# An Antibody on an AraC-Type Regulator Domain: Which Substitutions Help?

What are we trying to hold? The target is a bacterial AraC-type transcription regulator ligand-binding domain-containing protein, a family whose members switch genes on or off.

Target: MKSPTTVINLLADLPADSPEEVVSVLLAVPGLRVERIVSTGQASPPGFYYDQPQAEWVAVLAGSADLRFADETEPQHLVAGDAVLIAAHRRHRVDRTESPTIWLAIHFGPDGELVEAG

Where does the antibody sit? The site is largely made of loops: one around Pro19, Glu20 and Glu21, and a long one from Ala43 to Gln54, rich in proline and aromatic residues. Strand residues Val22, Val23, Ser24, Arg33, Glu35, Ile37 and His107 complete it. So the surface mixes greasy patches, acidic side chains and exposed backbone.

The binder is an antibody Fv with a heavy chain (HC) and a light chain (LC), each numbered sequentially from its own first residue.

Starting design: VH: EVQLQQSGAELVKPGASVKLSCTASGFTDTSYFMHWVKQRPEQGLEWIGRIIPGIDDIKYDPKFQGKATITADTSSNTAYLQLSSLTSEDTAVYYCARGMALLYWGQGTTLTVSS VL: DIVLTQSQKFMSTSVGDRVSVTCKASQNVDNYLAWYQQKPGQSPKALIYSASKRFSGVPDRFTGSGSGTDFTLTISNVQSEDLAEYFCQQYYSDLFTFGGGTKLEIK

Folding the sequences together gives this model.
């Protein structure tokens, strides 16, 4: 059965301010999860690092953020249009987000060899 | 209406294992830290660990490493706490909580380990 | 480990009073501190996050203050329903810890 075409605008219909980032699942299938993340100035606490078994490709669609990797001395300053691949188990945190910052995050497989795009 | 609904009370024998559940409903998004907290009488609140279910990012307090296993099923919005090799010290109320700052709490599940 | 100390285990007060519950961290936690209320027989309920921000639905008489290592939850115009135990909790590090709790009794 063919469903009607659904068009969503990732930059529209932003959630109201909240104490925490708002994460919406856009697509989930085995081995792949796509999310929109809306930050309204939230930041990871200094003692917090994500450590996830899936790799994550993340892009900033609007706003700006500072993404810090535990294995780097300086954060990555991301603005709209920037994207980065976060390898599985690479510890990272977000030091700062502009209000609002809209992210597109793609999580995929805990295993497998990554092929870098050109 | 936001709710965290926990599974019912458990009475188990020492040496057994138990799996407690916490189901989230009424949330329109997946903004997700799910924590487990233990409370024994007169002992206050103890953080066991947390999971970020969408990415399976799991962290435990070292005191519970090997005792507790936290998992989640994103399709049912349910987080689980499995406790193994139960002793009388595991008799407590167990809470789930959601958010980086534990802003939403479940009603608690009473676990009694009877020797 | 970040240890949170609530030096007063018990406090007694009267309806209409102003009472302050203190929490001291063993190291700097900036403003990553929350306060919870637990009434007898109930689960904890969030009052304050980010040291001073009231969670939704929390009455204005509850205020949080402090930063770094010294934090205070102030209850103005205490009501009989404020009989509870109050806990601080830090989320500065990814090893979350709670204070030992302060039981507030209402005369």
């Amino acid at each position: 059965m063919k469903s009607p075409t659904t068009v969503i605008n990732l930059l529209a219909d932003l959630p109201a301010d909240s104490p925490e980032e708002v994460v919406s699942v856009l697509l989930a299938v085995p081995g792949l999860r796509v999310e929109r993340i809306v930050s309204t100035g939230q930041a990871s606490p200094p003692g917090f690092y994500y450590d996830q078994p899936q790799a994550e490709w993340v892009a900033v669609l609007a706003g700006s953020a500072d993404l810090r990797f535990a294995d780097e001395t300086e954060p990555q300053h991301l603005v709209a249009g920037d994207a980065v691949l976060i390898a599985a188990h690479r510890r990272h945190r977000v030091d700062r987000t502009e209000s609002p910052t809209i992210w597109l995050a793609i999580h995929f497989g805990p295993d497998g060899e990554l092929v870098e795009a050109g | 209406e936001v709710q965290l609904q926990q599974s019912g009370a458990e009475l188990v024998k020492p040496g057994a294992s138990v799996k407690l559940s916490c189901t989230a409903s009424g949330f329109t998004d997946t903004s997700y830290f799910m924590h487990w907290v233990k409370q024994r009488p007169e002992q206050g609140l103890e953080w066991i660990g947390r999971i970020i279910p969408g990415i399976d990012d799991i962290k435990y307090d070292p005191k519970f490493q090997g005792k507790a296993t936290i998992t989640a099923d994103t399709s049912s919005n349910t987080a689980y706490l499995q406790l193994s090799s139960l002793t009388s010290e595991d008799t407590a109320v167990y809470y789930c909580a959601r958010g980086m700052a534990l802003l939403y709490w479940g009603q608690g599940t009473t676990l009694t380990v009877s020797s | 480990d970040i240890v949170l100390t609530q030096s007063q285990k018990f406090m007694s007060t009267s309806v209409g009073d102003r009472v302050s519950v203190t929490c001291k961290a063993s190291q700097n936690v900036d403003n990553y501190l929350a306060w919870y209320q637990q009434k007898p027989g109930q689960s904890p309920k969030a009052l304050i996050y980010s040291a001073s921000k009231r969670f939704s639905g929390v009455p204005d008489r509850f205020t949080g203050s402090g930063s770094g290592t010294d934090f205070t939850l102030t209850i103005s115009n205490v009501q009989s329903e404020d009989l509870a135990e109050y806990f601080c909790q830090q989320y500065y590090s990814d090893l979350f810890t709670f204070g030992g709790g302060t039981k507030l009794e209402i005369k």

Structures and outcomes here are computed, not measured: each verdict comes from scoring a predicted interface, and real binding remains unknown. Every design is compared with the parent, the best design so far.

## HC glycine 54 to aspartate with LC tyrosine 91 to glutamate

Which direction does binding move with HC glycine 54 to aspartate and LC tyrosine 91 to glutamate together? In the parent, HC Gly54 lies in CDR-H2 and lightly touches the target's Arg33 and Gln54. LC Tyr91, in CDR-L3, makes slight contact with target Pro45.

Prediction: Downward, by a large margin, and the parent stays. The model places neither new side chain reliably, so no new contacts can be read. One possible reason is that glutamate puts a charge near a greasy proline, but the pair cannot be untangled here.

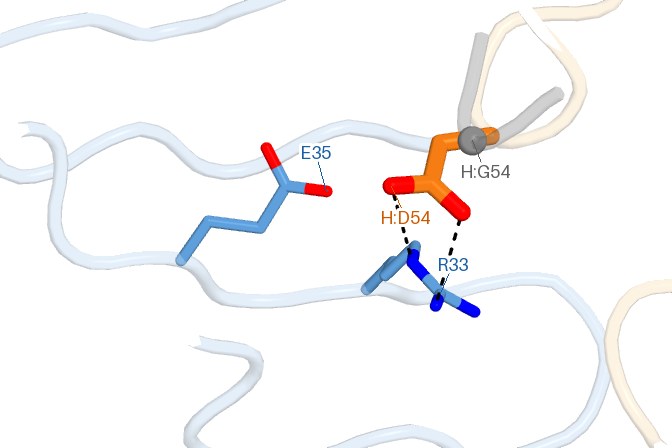
HC glycine 54 to aspartate, with target residues Arg33 and Glu35; the old side chain is gray, the new one orange and the target blue. Throughout, dashed lines are the polar contacts of just the one model drawn; the text goes by what most predictions agree on, which may be fewer bonds.

## LC aspartate 30 to valine

Does the LC aspartate 30 to valine variant enhance binding of the binder to the target? LC Asp30, in CDR-L1, only grazes target Pro46.

Prediction: No, binding is about unaltered, and the parent stays. Val30 keeps no lasting contact with the target. The old residue did little here, so losing it probably costs little.

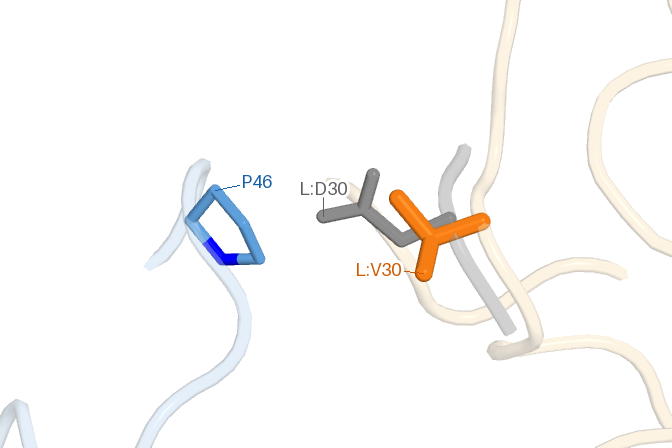
LC aspartate 30 to valine, with target residue Pro46.

## HC phenylalanine 33 to tryptophan

Classify the HC phenylalanine 33 to tryptophan variant as affinity-enhancing, affinity-reducing, or neutral toward the target. HC Phe33, in CDR-H1, packs against target Phe48, one aromatic ring against another.

Prediction: Affinity-reducing, so the parent stays. Trp33 still packs against Phe48, and the contacts do not explain the loss. Tryptophan's extra bulk may fit less well, but that is only an inference.

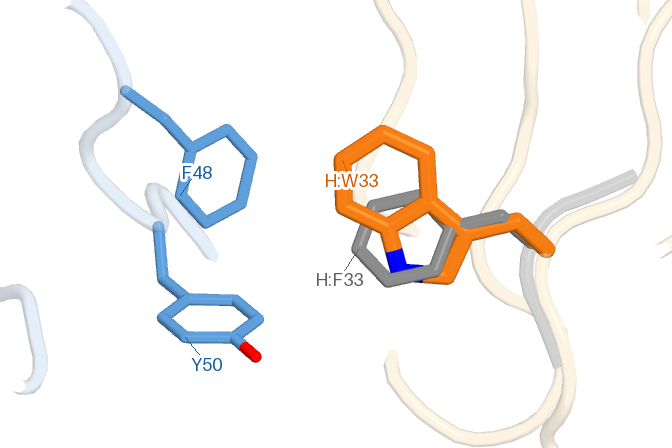
HC phenylalanine 33 to tryptophan, with target residues Phe48 and Tyr50.

## HC aspartate 56 to tyrosine

Good or bad for binding: HC aspartate 56 to tyrosine? HC Asp56, in CDR-H2, rests against target Pro53. Would an aromatic ring do better beside a proline?

Prediction: Bad; the design ranks below the parent, which stays. Tyr56 rests against the same Pro53, so the contacts offer no explanation. A familiar pairing on paper is no guarantee of a gain.

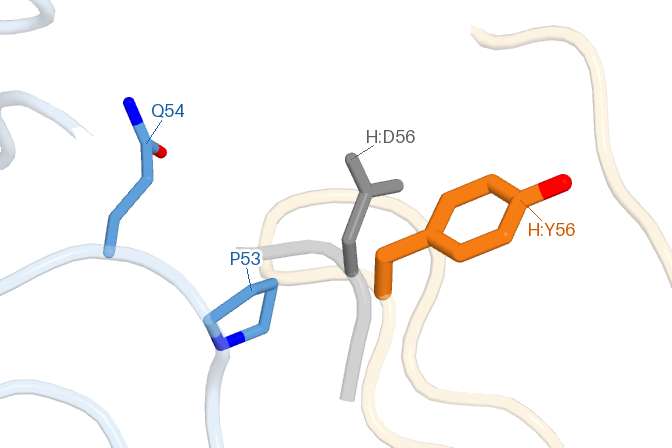
HC aspartate 56 to tyrosine, with target residues Pro53 and Gln54.

## HC aspartate 29 to valine with HC aspartate 57 to serine

Which direction does binding move with HC aspartate 29 to valine and HC aspartate 57 to serine? HC Asp29, in CDR-H1, lightly touches target Val22, Val23 and Ser24. HC Asp57, in CDR-H2, does more: it packs against target Tyr50 and Asp51, and its side chain hydrogen-bonds to the backbone of Asp51.

Prediction: Downward, and the parent stays. Neither Val29 nor Ser57 holds a lasting contact. Elsewhere HC Arg98 gains a salt bridge with target Glu20, while HC Ile55 loses His107. The vanished Asp57 contacts are a likely part of the cost, though this design cannot separate the two substitutions.

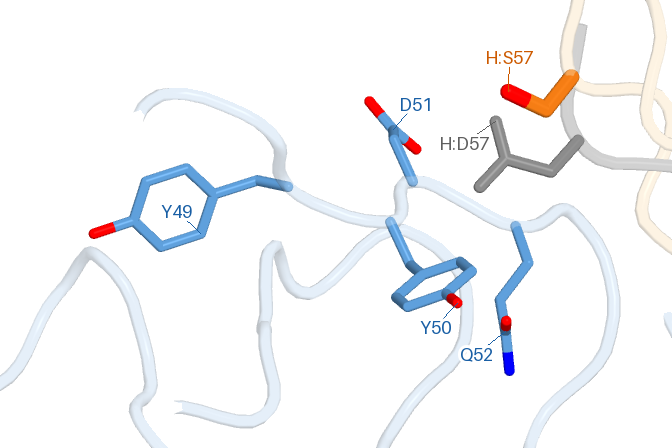
HC aspartate 57 to serine, with target residues Tyr49, Tyr50, Asp51 and Gln52.

## HC aspartate 29 to leucine

Does the HC aspartate 29 to leucine variant enhance binding of the binder to the target? Now position 29 changes alone. In the parent, Asp29 still has its light contacts with target Val22, Val23 and Ser24.

Prediction: No, it reduces binding, and the parent stays. Leu29 finds no lasting contact, even with valines nearby. HC Asp57 also loses its packing on Tyr50 and Asp51, although HC Arg98 again pairs with Glu20. The inference is that a greasy side chain cannot replace the polar one here.

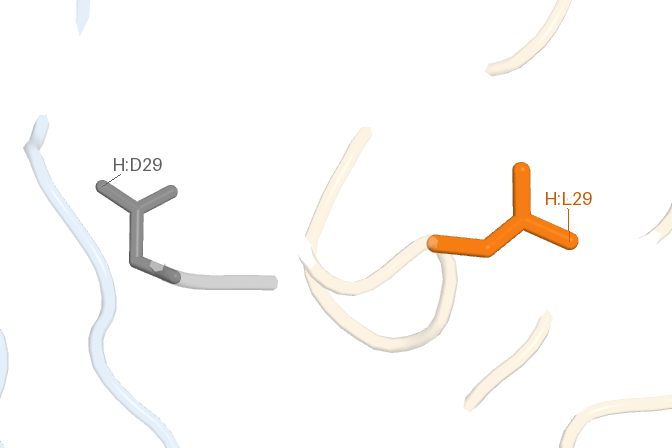
HC aspartate 29 to leucine, with the old binder laid onto the new pose and no target residue close enough to be drawn.

## HC aspartate 29 to asparagine with HC isoleucine 55 to valine

Classify the variant with HC aspartate 29 to asparagine and HC isoleucine 55 to valine as affinity-enhancing, affinity-reducing, or neutral toward the target. Asp29 has the light contacts just described. HC Ile55, in CDR-H2, packs against target Tyr50, Gln52 and His107.

Prediction: Affinity-reducing, so the parent stays. Asn29 actually gains: it packs on Val23, and its side chain hydrogen-bonds to the backbone of Glu21. Val55 keeps Gln52 and His107 but loses Tyr50. HC Asp56 leaves Pro53, and the HC Met100 backbone loses its hydrogen bond to Glu20. Those losses may outweigh the gains, but neither substitution can be blamed alone.

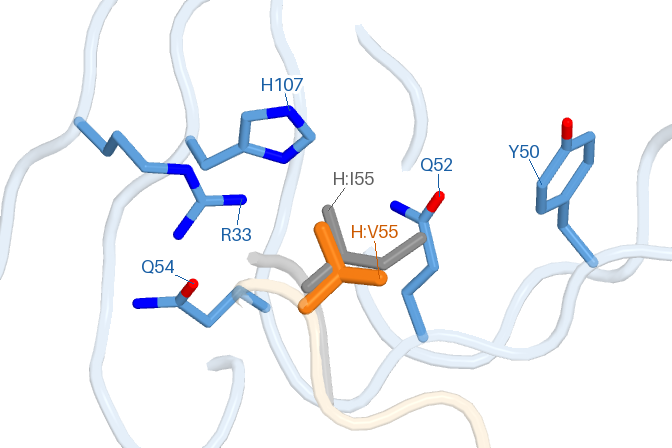
HC isoleucine 55 to valine, with target residues Arg33, Tyr50, Gln52, Gln54 and His107.

## LC tyrosine 49 to phenylalanine

Good or bad for binding: LC tyrosine 49 to phenylalanine? LC Tyr49 is a framework residue that packs against target Pro19. The substitution removes only its hydroxyl.

Prediction: Neither good nor bad; the design ranks about level, and the parent stays. Phe49 packs on Pro19 just as before. The ring seems to matter more than the hydroxyl.

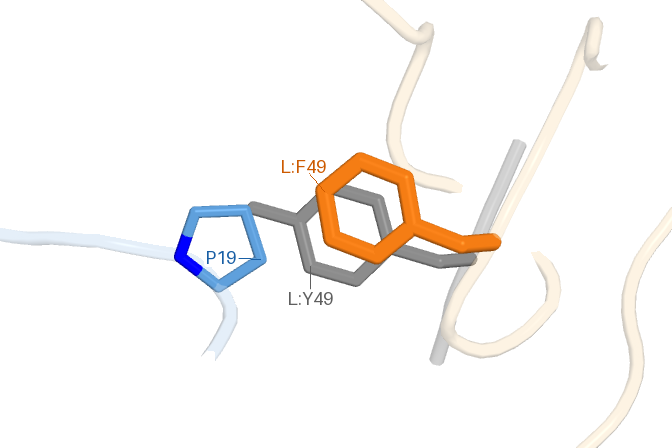
LC tyrosine 49 to phenylalanine, with target residue Pro19.

## LC tyrosine 32 to tryptophan

Which direction does binding move with LC tyrosine 32 to tryptophan? LC Tyr32, in CDR-L1, packs against target Pro45 and Pro46.

Prediction: Upward, and this design becomes the new parent. Trp32 keeps both prolines and adds Ser44. A broader aromatic surface probably suits this proline-rich stretch.

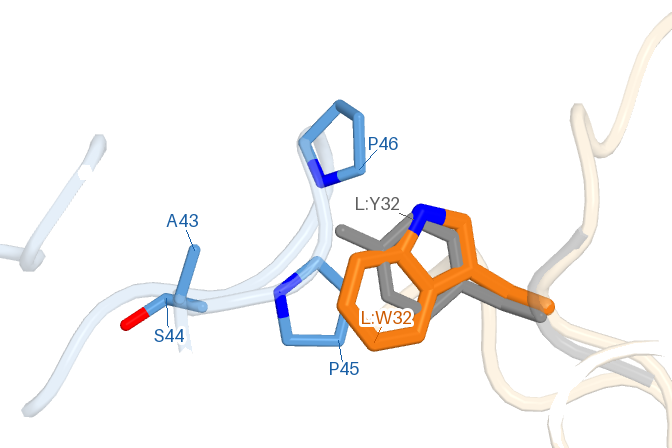
LC tyrosine 32 to tryptophan, with target residues Ala43, Ser44, Pro45 and Pro46.

## HC arginine 50 to leucine

Does the HC arginine 50 to leucine variant enhance binding of the binder to the target? HC Arg50, at the start of CDR-H2, lightly touches target Phe48 and Tyr49.

Prediction: Yes, it enhances binding, and the design becomes the new parent. Leu50 itself touches only Phe48, and lightly. The larger change is next door: HC Lys59 now packs on Phe48, and its side chain hydrogen-bonds to the backbone of Tyr49. Perhaps removing one positive charge lets another settle nearby.

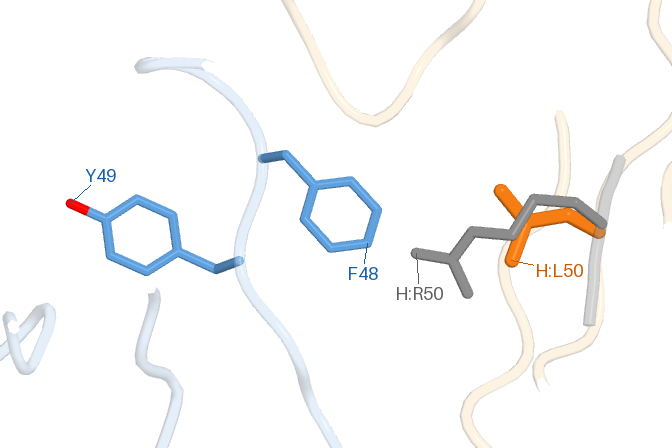
HC arginine 50 to leucine, with target residues Phe48 and Tyr49.

## HC leucine 103 to phenylalanine

Classify the HC leucine 103 to phenylalanine variant as affinity-enhancing, affinity-reducing, or neutral toward the target. HC Leu103, in CDR-H3, packs against target Pro19.

Prediction: Neutral, or nearly so, and the parent stays. Phe103 keeps Pro19 and adds Glu20, while HC Asp29 loses Val22. The gain and the loss may roughly cancel.

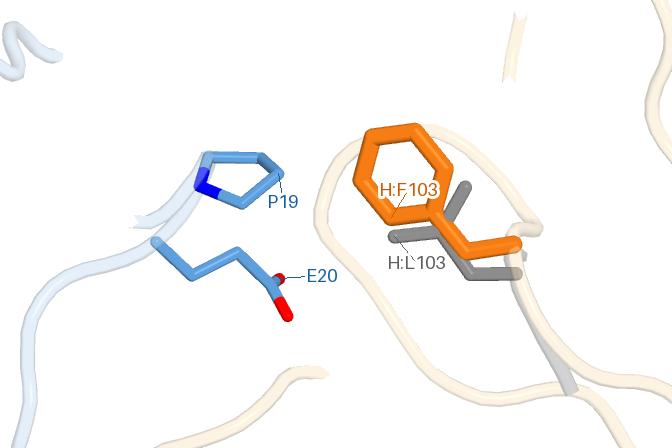
HC leucine 103 to phenylalanine, with target residues Pro19 and Glu20.

## HC isoleucine 55 to valine

Good or bad for binding: HC isoleucine 55 to valine, this time alone and on the newer parent? Ile55 packs against target Tyr50, Gln52 and His107.

Prediction: Neither good nor bad; the ranking is about the same, and the parent stays. The shorter Val55 again gives up Tyr50 but holds Gln52 and His107, while HC Thr74 picks up Arg33. Trimming this side chain appears tolerable.

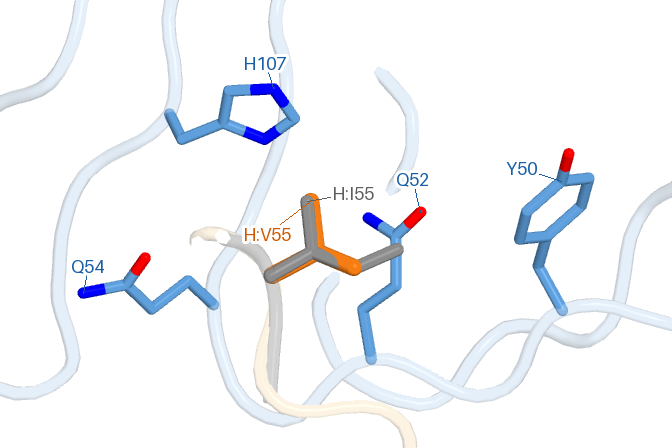
HC isoleucine 55 to valine, with target residues Tyr50, Gln52, Gln54 and His107.

## HC isoleucine 55 to tyrosine with HC methionine 100 to phenylalanine

Which direction does binding move with HC isoleucine 55 to tyrosine and HC methionine 100 to phenylalanine? Ile55 touches target Tyr50, Gln52 and His107. HC Met100, in CDR-H3, packs on Pro45, and its backbone hydrogen-bonds to Glu20.

Prediction: Upward, and the design becomes the new parent. Tyr55 keeps all three neighbors, then packs on and hydrogen-bonds to Glu35. Phe100 keeps Pro45 and the backbone bond, and adds Phe48. HC Phe33 also reaches Tyr50. Larger aromatic side chains, one with a polar hydroxyl, plausibly suit this mixed surface, but the credit stays shared.

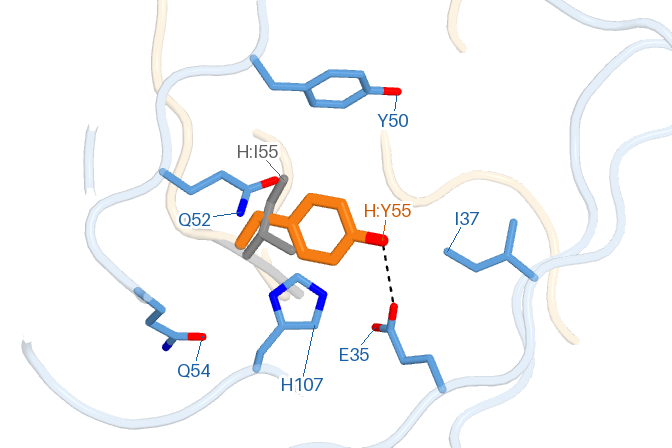
HC isoleucine 55 to tyrosine, with target residues Glu35, Ile37, Tyr50, Gln52, Gln54 and His107.

## LC tyrosine 91 to lysine

Does the LC tyrosine 91 to lysine variant enhance binding of the binder to the target? Tyr91 still only brushes target Pro45.

Prediction: No, it reduces binding, and the parent stays. Lys91 brushes Pro45 too, but the neighbors shift: HC Phe100 trades Phe48 for Glu20, and HC Leu103 loses Pro19 and Glu20. A charged side chain may disturb the packing around it.

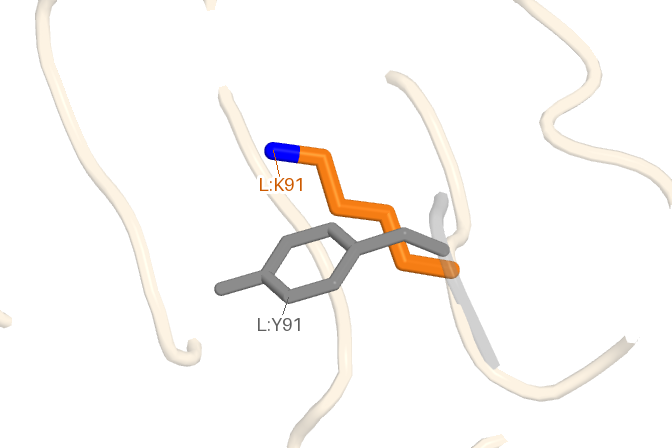
LC tyrosine 91 to lysine, with no target residue close enough to be drawn.

## HC aspartate 29 to tryptophan with LC serine 93 to arginine

Classify the variant with HC aspartate 29 to tryptophan and LC serine 93 to arginine as affinity-enhancing, affinity-reducing, or neutral toward the target. In this parent, Asp29 packs on target Val23 and hydrogen-bonds to Ser24. LC Ser93, in CDR-L3, packs on Gly47.

Prediction: Affinity-reducing, strongly so, and the parent stays. Trp29 holds no lasting contact, and Arg93 only skims Gly47. The backbones of HC Phe100 and Ala101 lose their hydrogen bonds to Glu20, and LC Asp94 loses its backbone pairing with Gly47. Two bulky replacements may disrupt the fit, but their shares remain unknown.

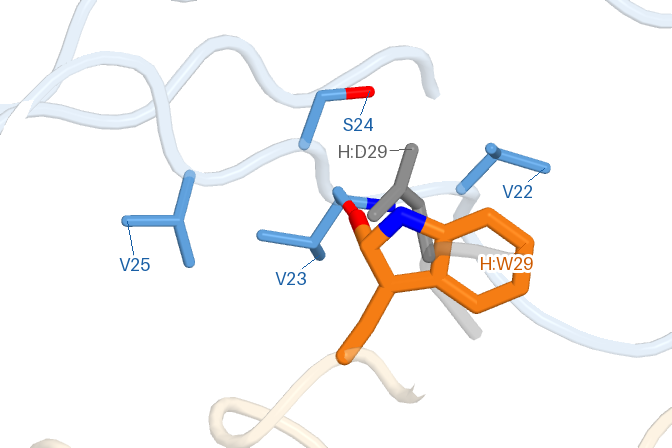
HC aspartate 29 to tryptophan, with target residues Val22, Val23, Ser24 and Val25.

## The design that stands at the end

The best design is the parent formed by HC isoleucine 55 to tyrosine and HC methionine 100 to phenylalanine. It also carries LC tyrosine 32 to tryptophan and HC arginine 50 to leucine, and it is predicted to bind far better than the start.

Final design: VH: EVQLQQSGAELVKPGASVKLSCTASGFTDTSYFMHWVKQRPEQGLEWIGLIIPGYDDIKYDPKFQGKATITADTSSNTAYLQLSSLTSEDTAVYYCARGFALLYWGQGTTLTVSS VL: DIVLTQSQKFMSTSVGDRVSVTCKASQNVDNWLAWYQQKPGQSPKALIYSASKRFSGVPDRFTGSGSGTDFTLTISNVQSEDLAEYFCQQYYSDLFTFGGGTKLEIK

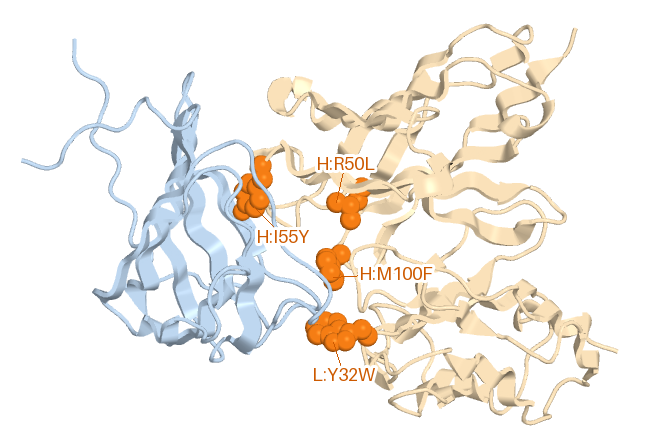
The whole final complex, with the target pale blue, the binder pale orange and the side chains that differ from the start shown as orange spheres.

## What this target wants from a binder

What do the predictions favor? Against Pro45 and Pro46, a broad aromatic at LC position 32: tryptophan ranks above tyrosine. Near Phe48, they favor leucine over arginine at HC 50, with Lys59 reaching the Tyr49 backbone, and phenylalanine over tryptophan at HC 33.

At HC 55, isoleucine and valine rank alike, while tyrosine reaches Glu35 in a design that improves alongside phenylalanine at HC 100. Treat those two as a promising pair, not two proven gains.

Keep aspartate at HC 29, where every replacement tried sits in a weaker design, though only leucine was tested alone. Keep it at HC 56 rather than tyrosine. At HC 57, aspartate holds the Asp51 backbone, and serine appears only in a weaker paired design.

Pro19 accepts either tyrosine or phenylalanine from LC 49, and either leucine or phenylalanine from HC 103. Avoid charge at LC 91: lysine lowers the ranking alone, and glutamate appears in a much weaker pair. Finally, do not chase a single attractive contact: the HC Arg98 salt bridge with Glu20 appears only in designs that rank lower.